Mutating a minibinder against PhoU

The target is the phosphate-specific transport system accessory protein PhoU from Spirochaetota, or possibly one domain of it.

Target sequence: MCMVFNKIIELKETIVLQSNRIEKMLQNCLKGVIAKDSLVIDKVVNKHEKKINKNEIKIDEVITAILALYHPEAKDLRYVLMMARMNYDLERMGDHCVEIAESAFFLLDKPEVKPLIDIPRMFESTINMLQETVTAFINEDVVLSMAIHQKDNEIENIANQVFRELLTYMISDPKKIENAFHLITISTNLVKISELITNIAEATIYIVEGKVVKHTKEKSEKTFDVKIAAEPEDGQ

Starting binder sequence: MSQFEKSVKKLSQIQINRLEEEVGPYKDEPEYKDIMRTLKALRDKDFTPEQDKQVQEILVNAIKKLLEFLKKHQ

The two are predicted to dock like this:
Amino acid sequence: MCMVFNKIIELKETIVLQSNRIEKMLQNCLKGVIAKDSLVIDKVVNKHEKKINKNEIKIDEVITAILALYHPEAKDLRYVLMMARMNYDLERMGDHCVEIAESAFFLLDKPEVKPLIDIPRMFESTINMLQETVTAFINEDVVLSMAIHQKDNEIENIANQVFRELLTYMISDPKKIENAFHLITISTNLVKISELITNIAEATIYIVEGKVVKHTKEKSEKTFDVKIAAEPEDGQ
Amino acid sequence: MSQFEKSVKKLSQIQINRLEEEVGPYKDEPEYKDIMRTLKALRDKDFTPEQDKQVQEILVNAIKKLLEFLKKHQ
């Protein structure tokens, strides 16, 4: 029946609109950080996040209705299931945008820790990655979806460089530690957003090919355990 | 020792000093003890480049907790 196909198309369009709002939130966070603009930061927290959350609930209701009424199978089922995961991931991206906005708000009346070059670059890379991943989702482009991991790796590399540089500033001038912490928070949340974007890319691959693509990263067998350092207080 | 490890140890010592100087009277609070334990582990333990990401997360969280604790006792 063509009716379930039309419902999936409508749901796909709604998912794309949610992703466009995340992009707008990222643009506003960037402008808030660079231009120290409190009005755009306020829109992230008080307008756009609320719309993300409201739309997430509506999308969940539509997904539930499609599953209950149409019993989609094969690729249609994969579409509905993956859009449910994407809906969750997009809401989490919105939460990270709010955390970025809160740190940007803290920094509005603070002197700069260092010239901001790498953080605007991280924003731009994350926005471009989101745009490419959504385009790949729209076009069912598996090749572009597989390439998204390179963008994720690039953003993580920039974040490592940002942290190491800020560490140097914090050591040189301890008065800068709190402001540097907020820059680290912005950087960290951008990395978390890029990780969520890769889930959309993986969802696209799953929809088209019907197979789960897992990237198995080698995990460190040794963890840094702070509890081992908690020896008895006094061995004197 | 890598430059990253040296920097983590240096910042950890700076934060230990800050904790002792600014909120020393509150040293018996569990939060003070938790922050101090974490900073001492970062200062004293060697770690490998493979652990850099985990260490970064621990250090950032320790900084967060220390900043919150300082504000609580202003």

All structures and binding effects described here come from computation, and none has been measured.

1. The binder's Leu59, in its third helix, just grazes the target's Phe163 and Leu167. Which bin does Leu59Gln fall into: stronger binder, weaker binder or no change? Weaker binder, and by a wide predicted margin. The mutant cannot be placed on the target with confidence, so its contacts are unknown. A polar amide may be a poor fit beside these hydrophobic residues, or the leucine may help hold the binder's helices together.

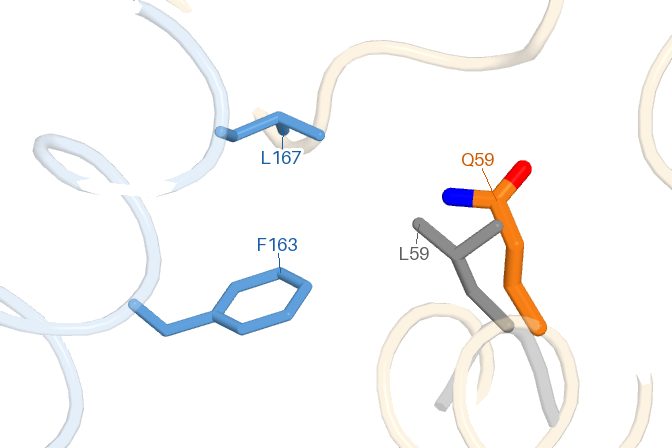
Leu59Gln, with the mutant laid onto the parent's pose, shows the old side chain in gray, the new one in orange and the target's Phe163 and Leu167 in blue. The close-ups each come from a single predicted structure, whose polar contacts are dashed; only those that persist from model to model count as bonds in the text.

2. Gln15, in the binder's first helix, lightly brushes the target's Ile177. What does Gln15Trp do to predicted affinity? It reduces it, and no reliable binding arrangement emerges. Tryptophan may be too bulky for this edge of the interface, though there are no contacts to confirm that.

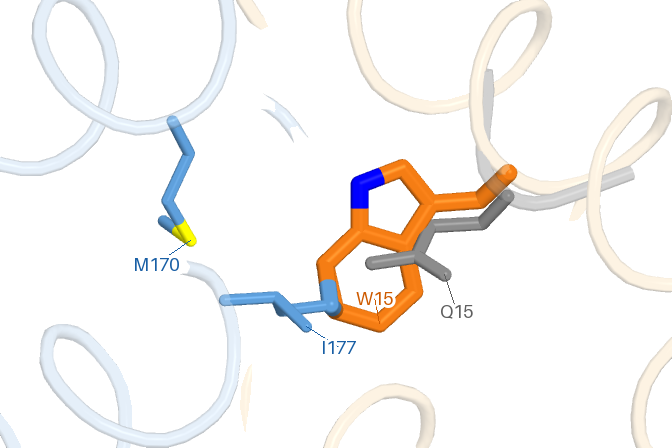
Gln15Trp is shown with the target's Met170 and Ile177.

3. Val60, in the binder's third helix, rests against the target's Phe163, Phe181 and Ile184. If Val60Phe were the only difference from the parent, would predicted binding stay the same? No, it would increase greatly, and this mutant becomes the parent. The ring keeps Phe181 and Ile184, gives up Phe163 and reaches the target's Thr185. A larger nonpolar side chain probably fills this hydrophobic patch more completely than valine does.

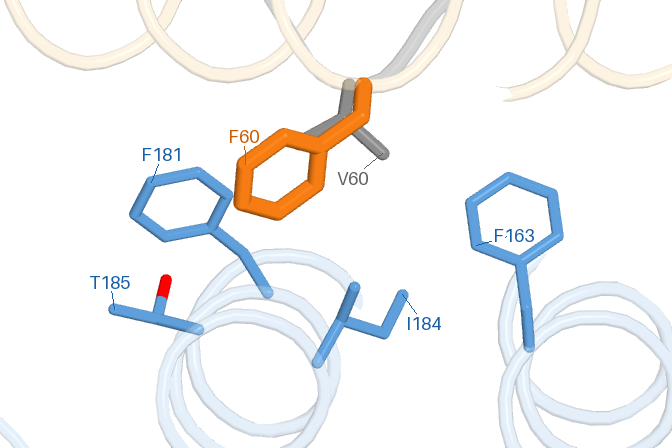
Val60Phe is shown with the target's Phe163, Phe181, Ile184 and Thr185.

4. The binder's Phe60 now lies against the target's Phe181, Ile184 and Thr185. Might Phe60His be expected to bind more poorly? Yes, much poorer binding is expected. The histidine finds no lasting contact, the binder shifts, and its Lys45 loses a hydrogen bond to the backbone of the target's Asp225. A ring alone is apparently not enough, since this nonpolar patch seems to suit even valine better than a polar imidazole.

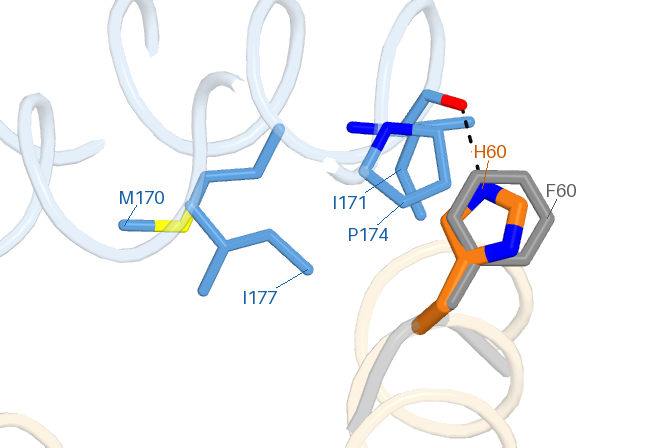
Phe60His, with the parent laid onto the mutant's pose, is shown with the target's Met170, Ile171, Pro174 and Ile177.

5. Phe4, early in the binder's first helix, nestles against the target's Phe163, Arg164 and Leu167. Is Phe4Leu a stronger binder, a weaker one or much the same? It is predicted to be far weaker. Leucine keeps Phe163 and Arg164 but no longer reaches Leu167. Farther away, the binder's Ile14 loses the target's Pro174, and its Ile63 loses the target's Met170. The broad ring may be needed to seat the binder along this surface.

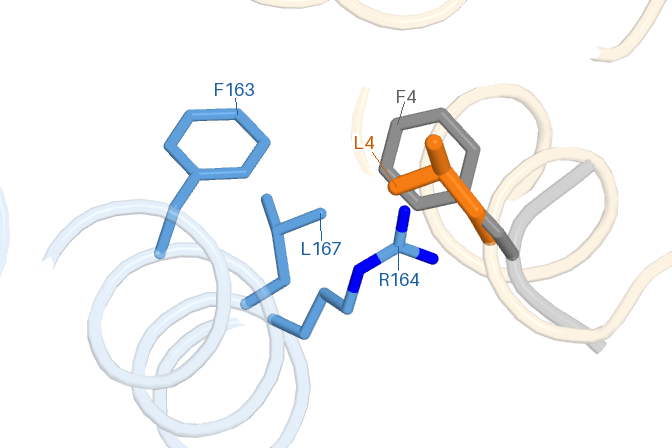
Phe4Leu is shown with the target's Phe163, Arg164 and Leu167.

6. Asp52, in the binder's third helix, forms a salt bridge with the target's Arg164. How does Asp52Glu affect affinity? It leaves predicted affinity about where it was, and the parent is kept. Glutamate makes the same salt bridge, which suggests that the pairing can absorb an extra methylene group.

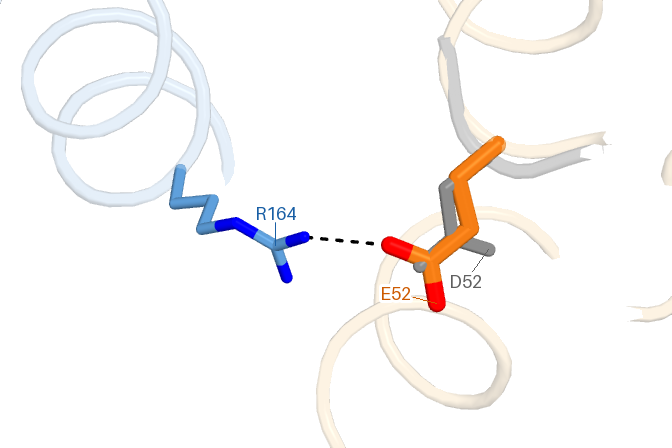
Asp52Glu is shown with the target's Arg164.

7. Glu50, in the binder's third helix, makes only glancing contact with the target's Glu221. With Glu50His as the sole change, would binding hold level? No, it is predicted to fall sharply. Histidine has no stable partner and the binder moves, parting its Ile14, Ala41 and Leu42 from the target's Pro174, Val226 and Phe224, respectively. The glutamate's faint contact does not explain so large an effect. It may instead stabilize the start of its helix, where negative charges are often favorable.

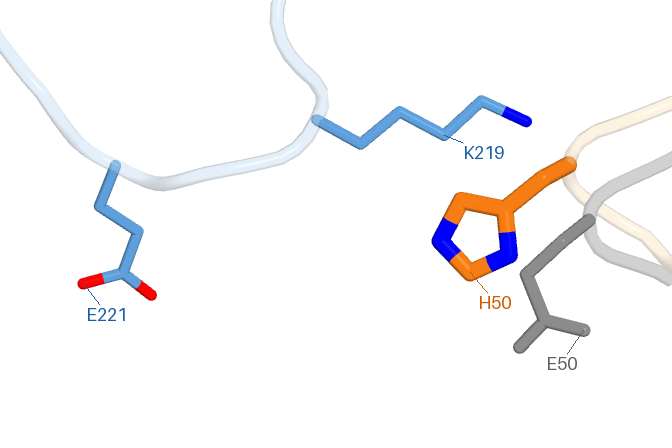
Glu50His is shown with the target's Lys219 and Glu221.

8. Thr38, in the binder's second helix, sits just within reach of Val226 in a target loop. Should Thr38Ile be expected to bind less well? Yes, far less well by prediction, and the complex has no dependable structure. Isoleucine might seem a natural partner for valine, but its extra bulk could crowd the loop or disturb the binder's fold. The cause remains uncertain.

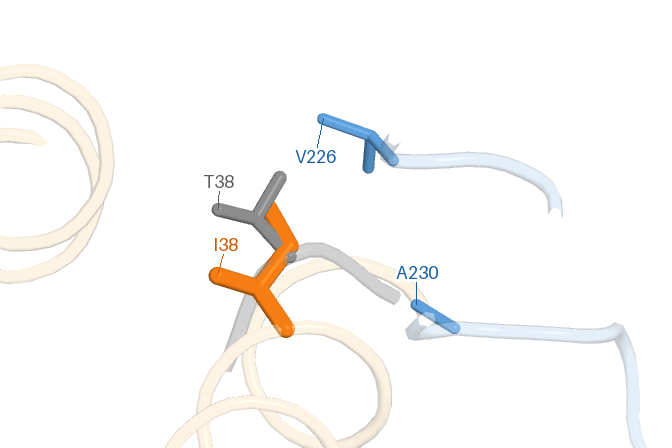
Thr38Ile is shown with the target's Val226 and Ala230.

9. Leu67, in the binder's third helix, presses against the target's Glu178 and Phe181. Where does Leu67Ala belong: with stronger binders, weaker binders or those unchanged? With the weaker ones, as the computed loss is large. Alanine holds no contact, the binder repositions, and its Leu11 separates from the target's Ile171. A methyl group is probably too short to cover Phe181 as leucine does.

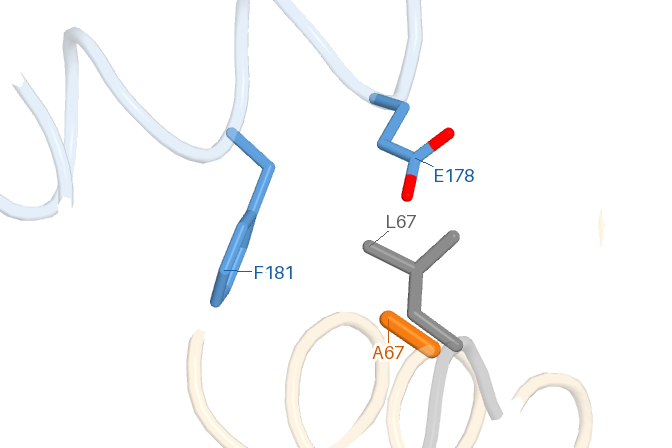
Leu67Ala is shown with the target's Glu178 and Phe181.

10. Ser7, in the binder's first helix, touches the target's Leu167. What happens to affinity with Ser7Asp? Predicted affinity rises, and this mutant becomes the parent, carrying Phe60 with it. Aspartate keeps Leu167 and also meets the target's Ile171. Its longer reach may help, but a charged group is an unusual partner for two hydrophobic residues and no salt bridge appears, so the contacts explain the gain only in part.

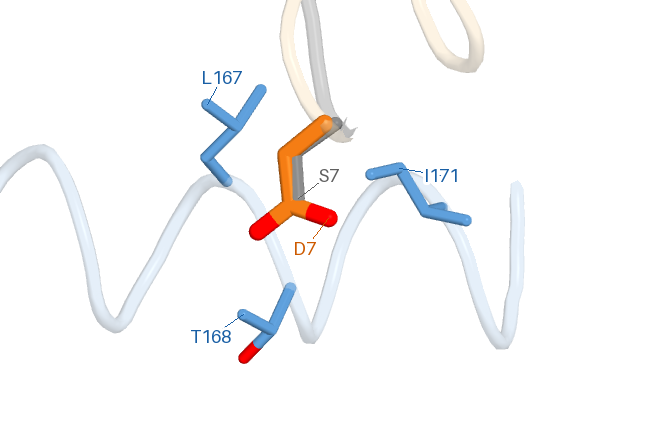
Ser7Asp is shown with the target's Leu167, Thr168 and Ile171.

11. In the parent containing Asp7, Phe60 still lies against the target's Phe181, Ile184 and Thr185. If Phe60His were the only change in this background, would binding stay the same? No, it is predicted to drop steeply. The binder again shifts, leaving histidine without a consistent contact. The binder's Lys45 and Gln51 lose hydrogen bonds to the backbone of the target's Asp225 and Lys222, and its Gln54 leaves the target's Thr223. Both backgrounds thus point to a need for nonpolar packing at position 60.

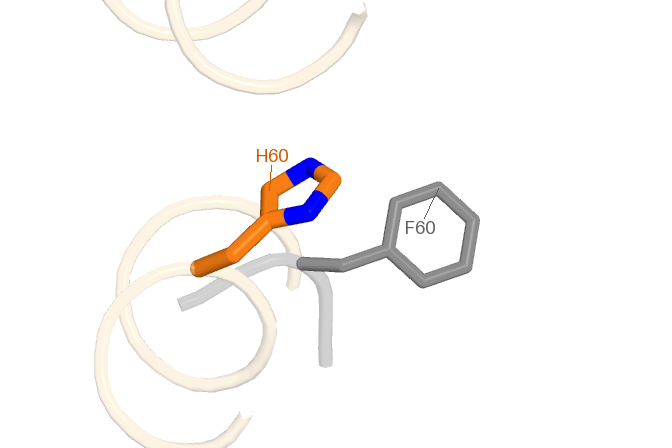
Phe60His is shown with the parent laid onto the mutant's pose and no target residue close enough to draw.

12. Lys33, in the binder's second helix, has no persistent contact with the target. Might Lys33Asn bind more poorly? No, similar binding is expected, and the parent stays. Asparagine makes no lasting contact either, so this position probably contributes little to the interface.

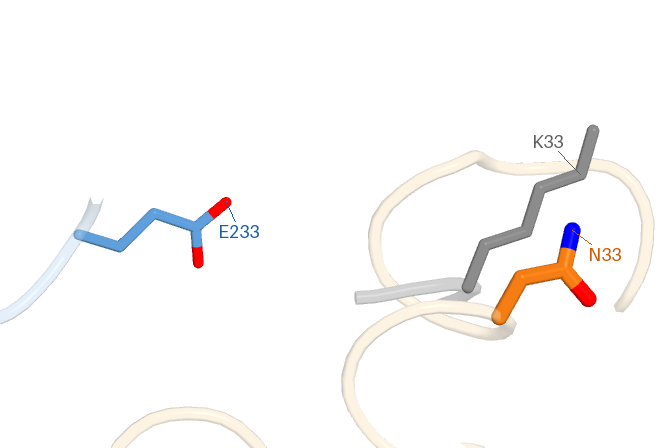
Lys33Asn is shown with the target's Glu233.

13. Arg37, also in the binder's second helix, skims the target's Val226. Does Arg37Lys count as stronger, weaker or unchanged? It is essentially unchanged in the prediction and is not carried forward. Lysine settles against the target's Lys227 instead. Both side chains are long, flexible and positive, and they seem interchangeable at this margin.

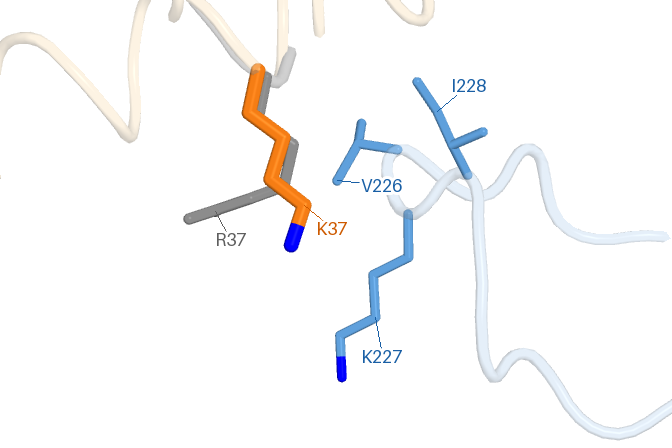
Arg37Lys is shown with the target's Val226, Lys227 and Ile228.

14. Lys53, in the binder's third helix, forms a salt bridge with the target's Glu156 and also lies near the like charge of the target's Lys217. What does Lys53Gln do to affinity? Predicted affinity hardly moves, so the parent is retained. Glutamine forms a hydrogen bond with the target's Asn160. That bond, together with relief from repulsion, may offset the lost salt bridge.

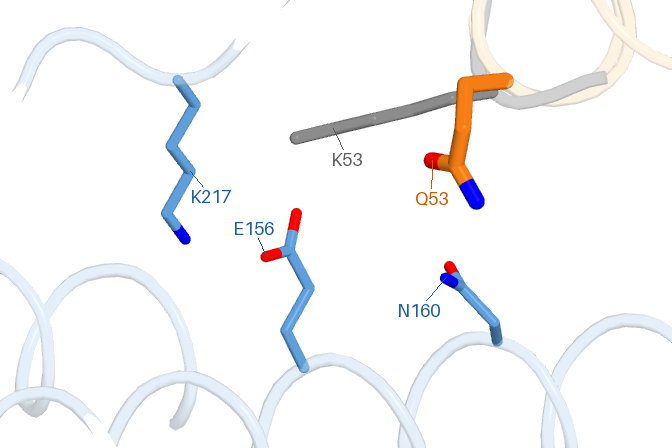
Lys53Gln is shown with the target's Glu156, Asn160 and Lys217.

15. Phe47, in the loop between the binder's second and third helices, leans on the target's Phe224. With Phe47Tyr as the only difference, would binding remain the same? Yes, it is predicted to stay about the same, and the parent stands. Tyrosine keeps no regular contact with the target. The loss may cost little because several other binder residues surround Phe224 in the parent.

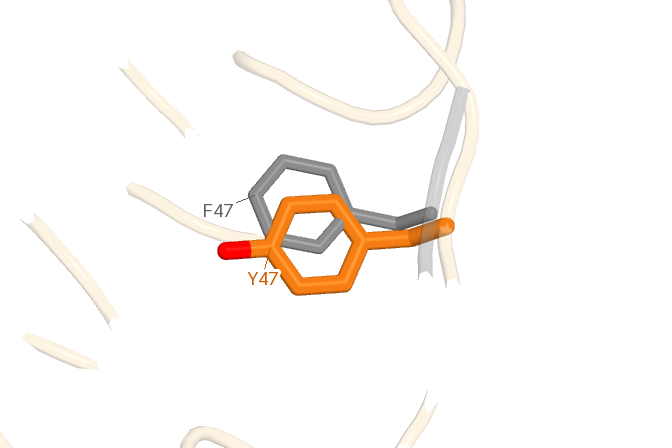
Phe47Tyr is shown with the parent laid onto the mutant's pose and no target residue near enough to draw.

The best design overall carries Val60Phe and Ser7Asp. It is predicted to bind far better than the starting binder, and its interface is modelled with confidence.

Final binder sequence: MSQFEKDVKKLSQIQINRLEEEVGPYKDEPEYKDIMRTLKALRDKDFTPEQDKQVQEILFNAIKKLLEFLKKHQ

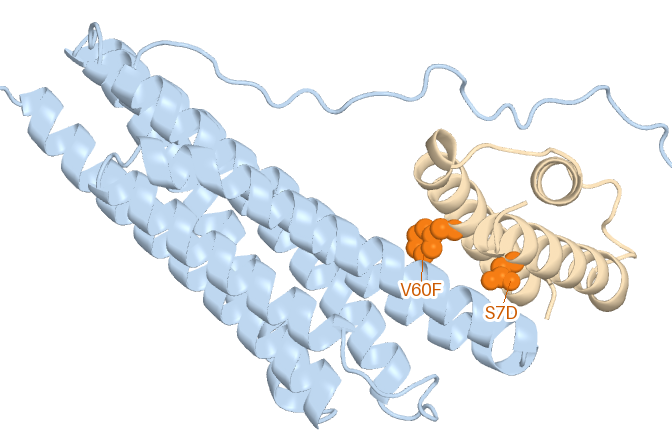
The final complex shows the target in pale blue, the binder in pale orange and the side chains that differ from the start as orange spheres.

The predictions favor a binder that covers the target's hydrophobic helical surface, from Phe163 to Thr185, with substantial nonpolar side chains. In the binder, that means phenylalanine at 60 against the target's Phe181, Ile184 and Thr185, phenylalanine at 4 against Phe163, Arg164 and Leu167, and leucines at 59 and 67 beside Phe163 and Phe181. Aspartate is favored over serine at binder position 7. The binder's Leu11, Ile14 and Ile63 extend the modelled packing, though they are untested.

The target's loop offers a second grip. Its Phe224 and Val226 are held by the binder's Ala41, Leu42, Val55 and Ile58, while the binder's Lys45, Gln51 and Gln54 hydrogen-bond to its backbone. These positions are also untested. The predictions allow some freedom elsewhere in the binder: either acid at 52 opposite the target's Arg164, lysine or glutamine at 53, lysine or asparagine at 33, arginine or lysine at 37, and phenylalanine or tyrosine at 47.

The predictions disfavor the polar replacements tried at binder positions 59 and 60 and the smaller side chains tried at 4 and 67. They also favor keeping the binder's Gln15, Thr38 and Glu50 over tryptophan, isoleucine and histidine, respectively, so a residue that makes little contact with this target should not be assumed free to change.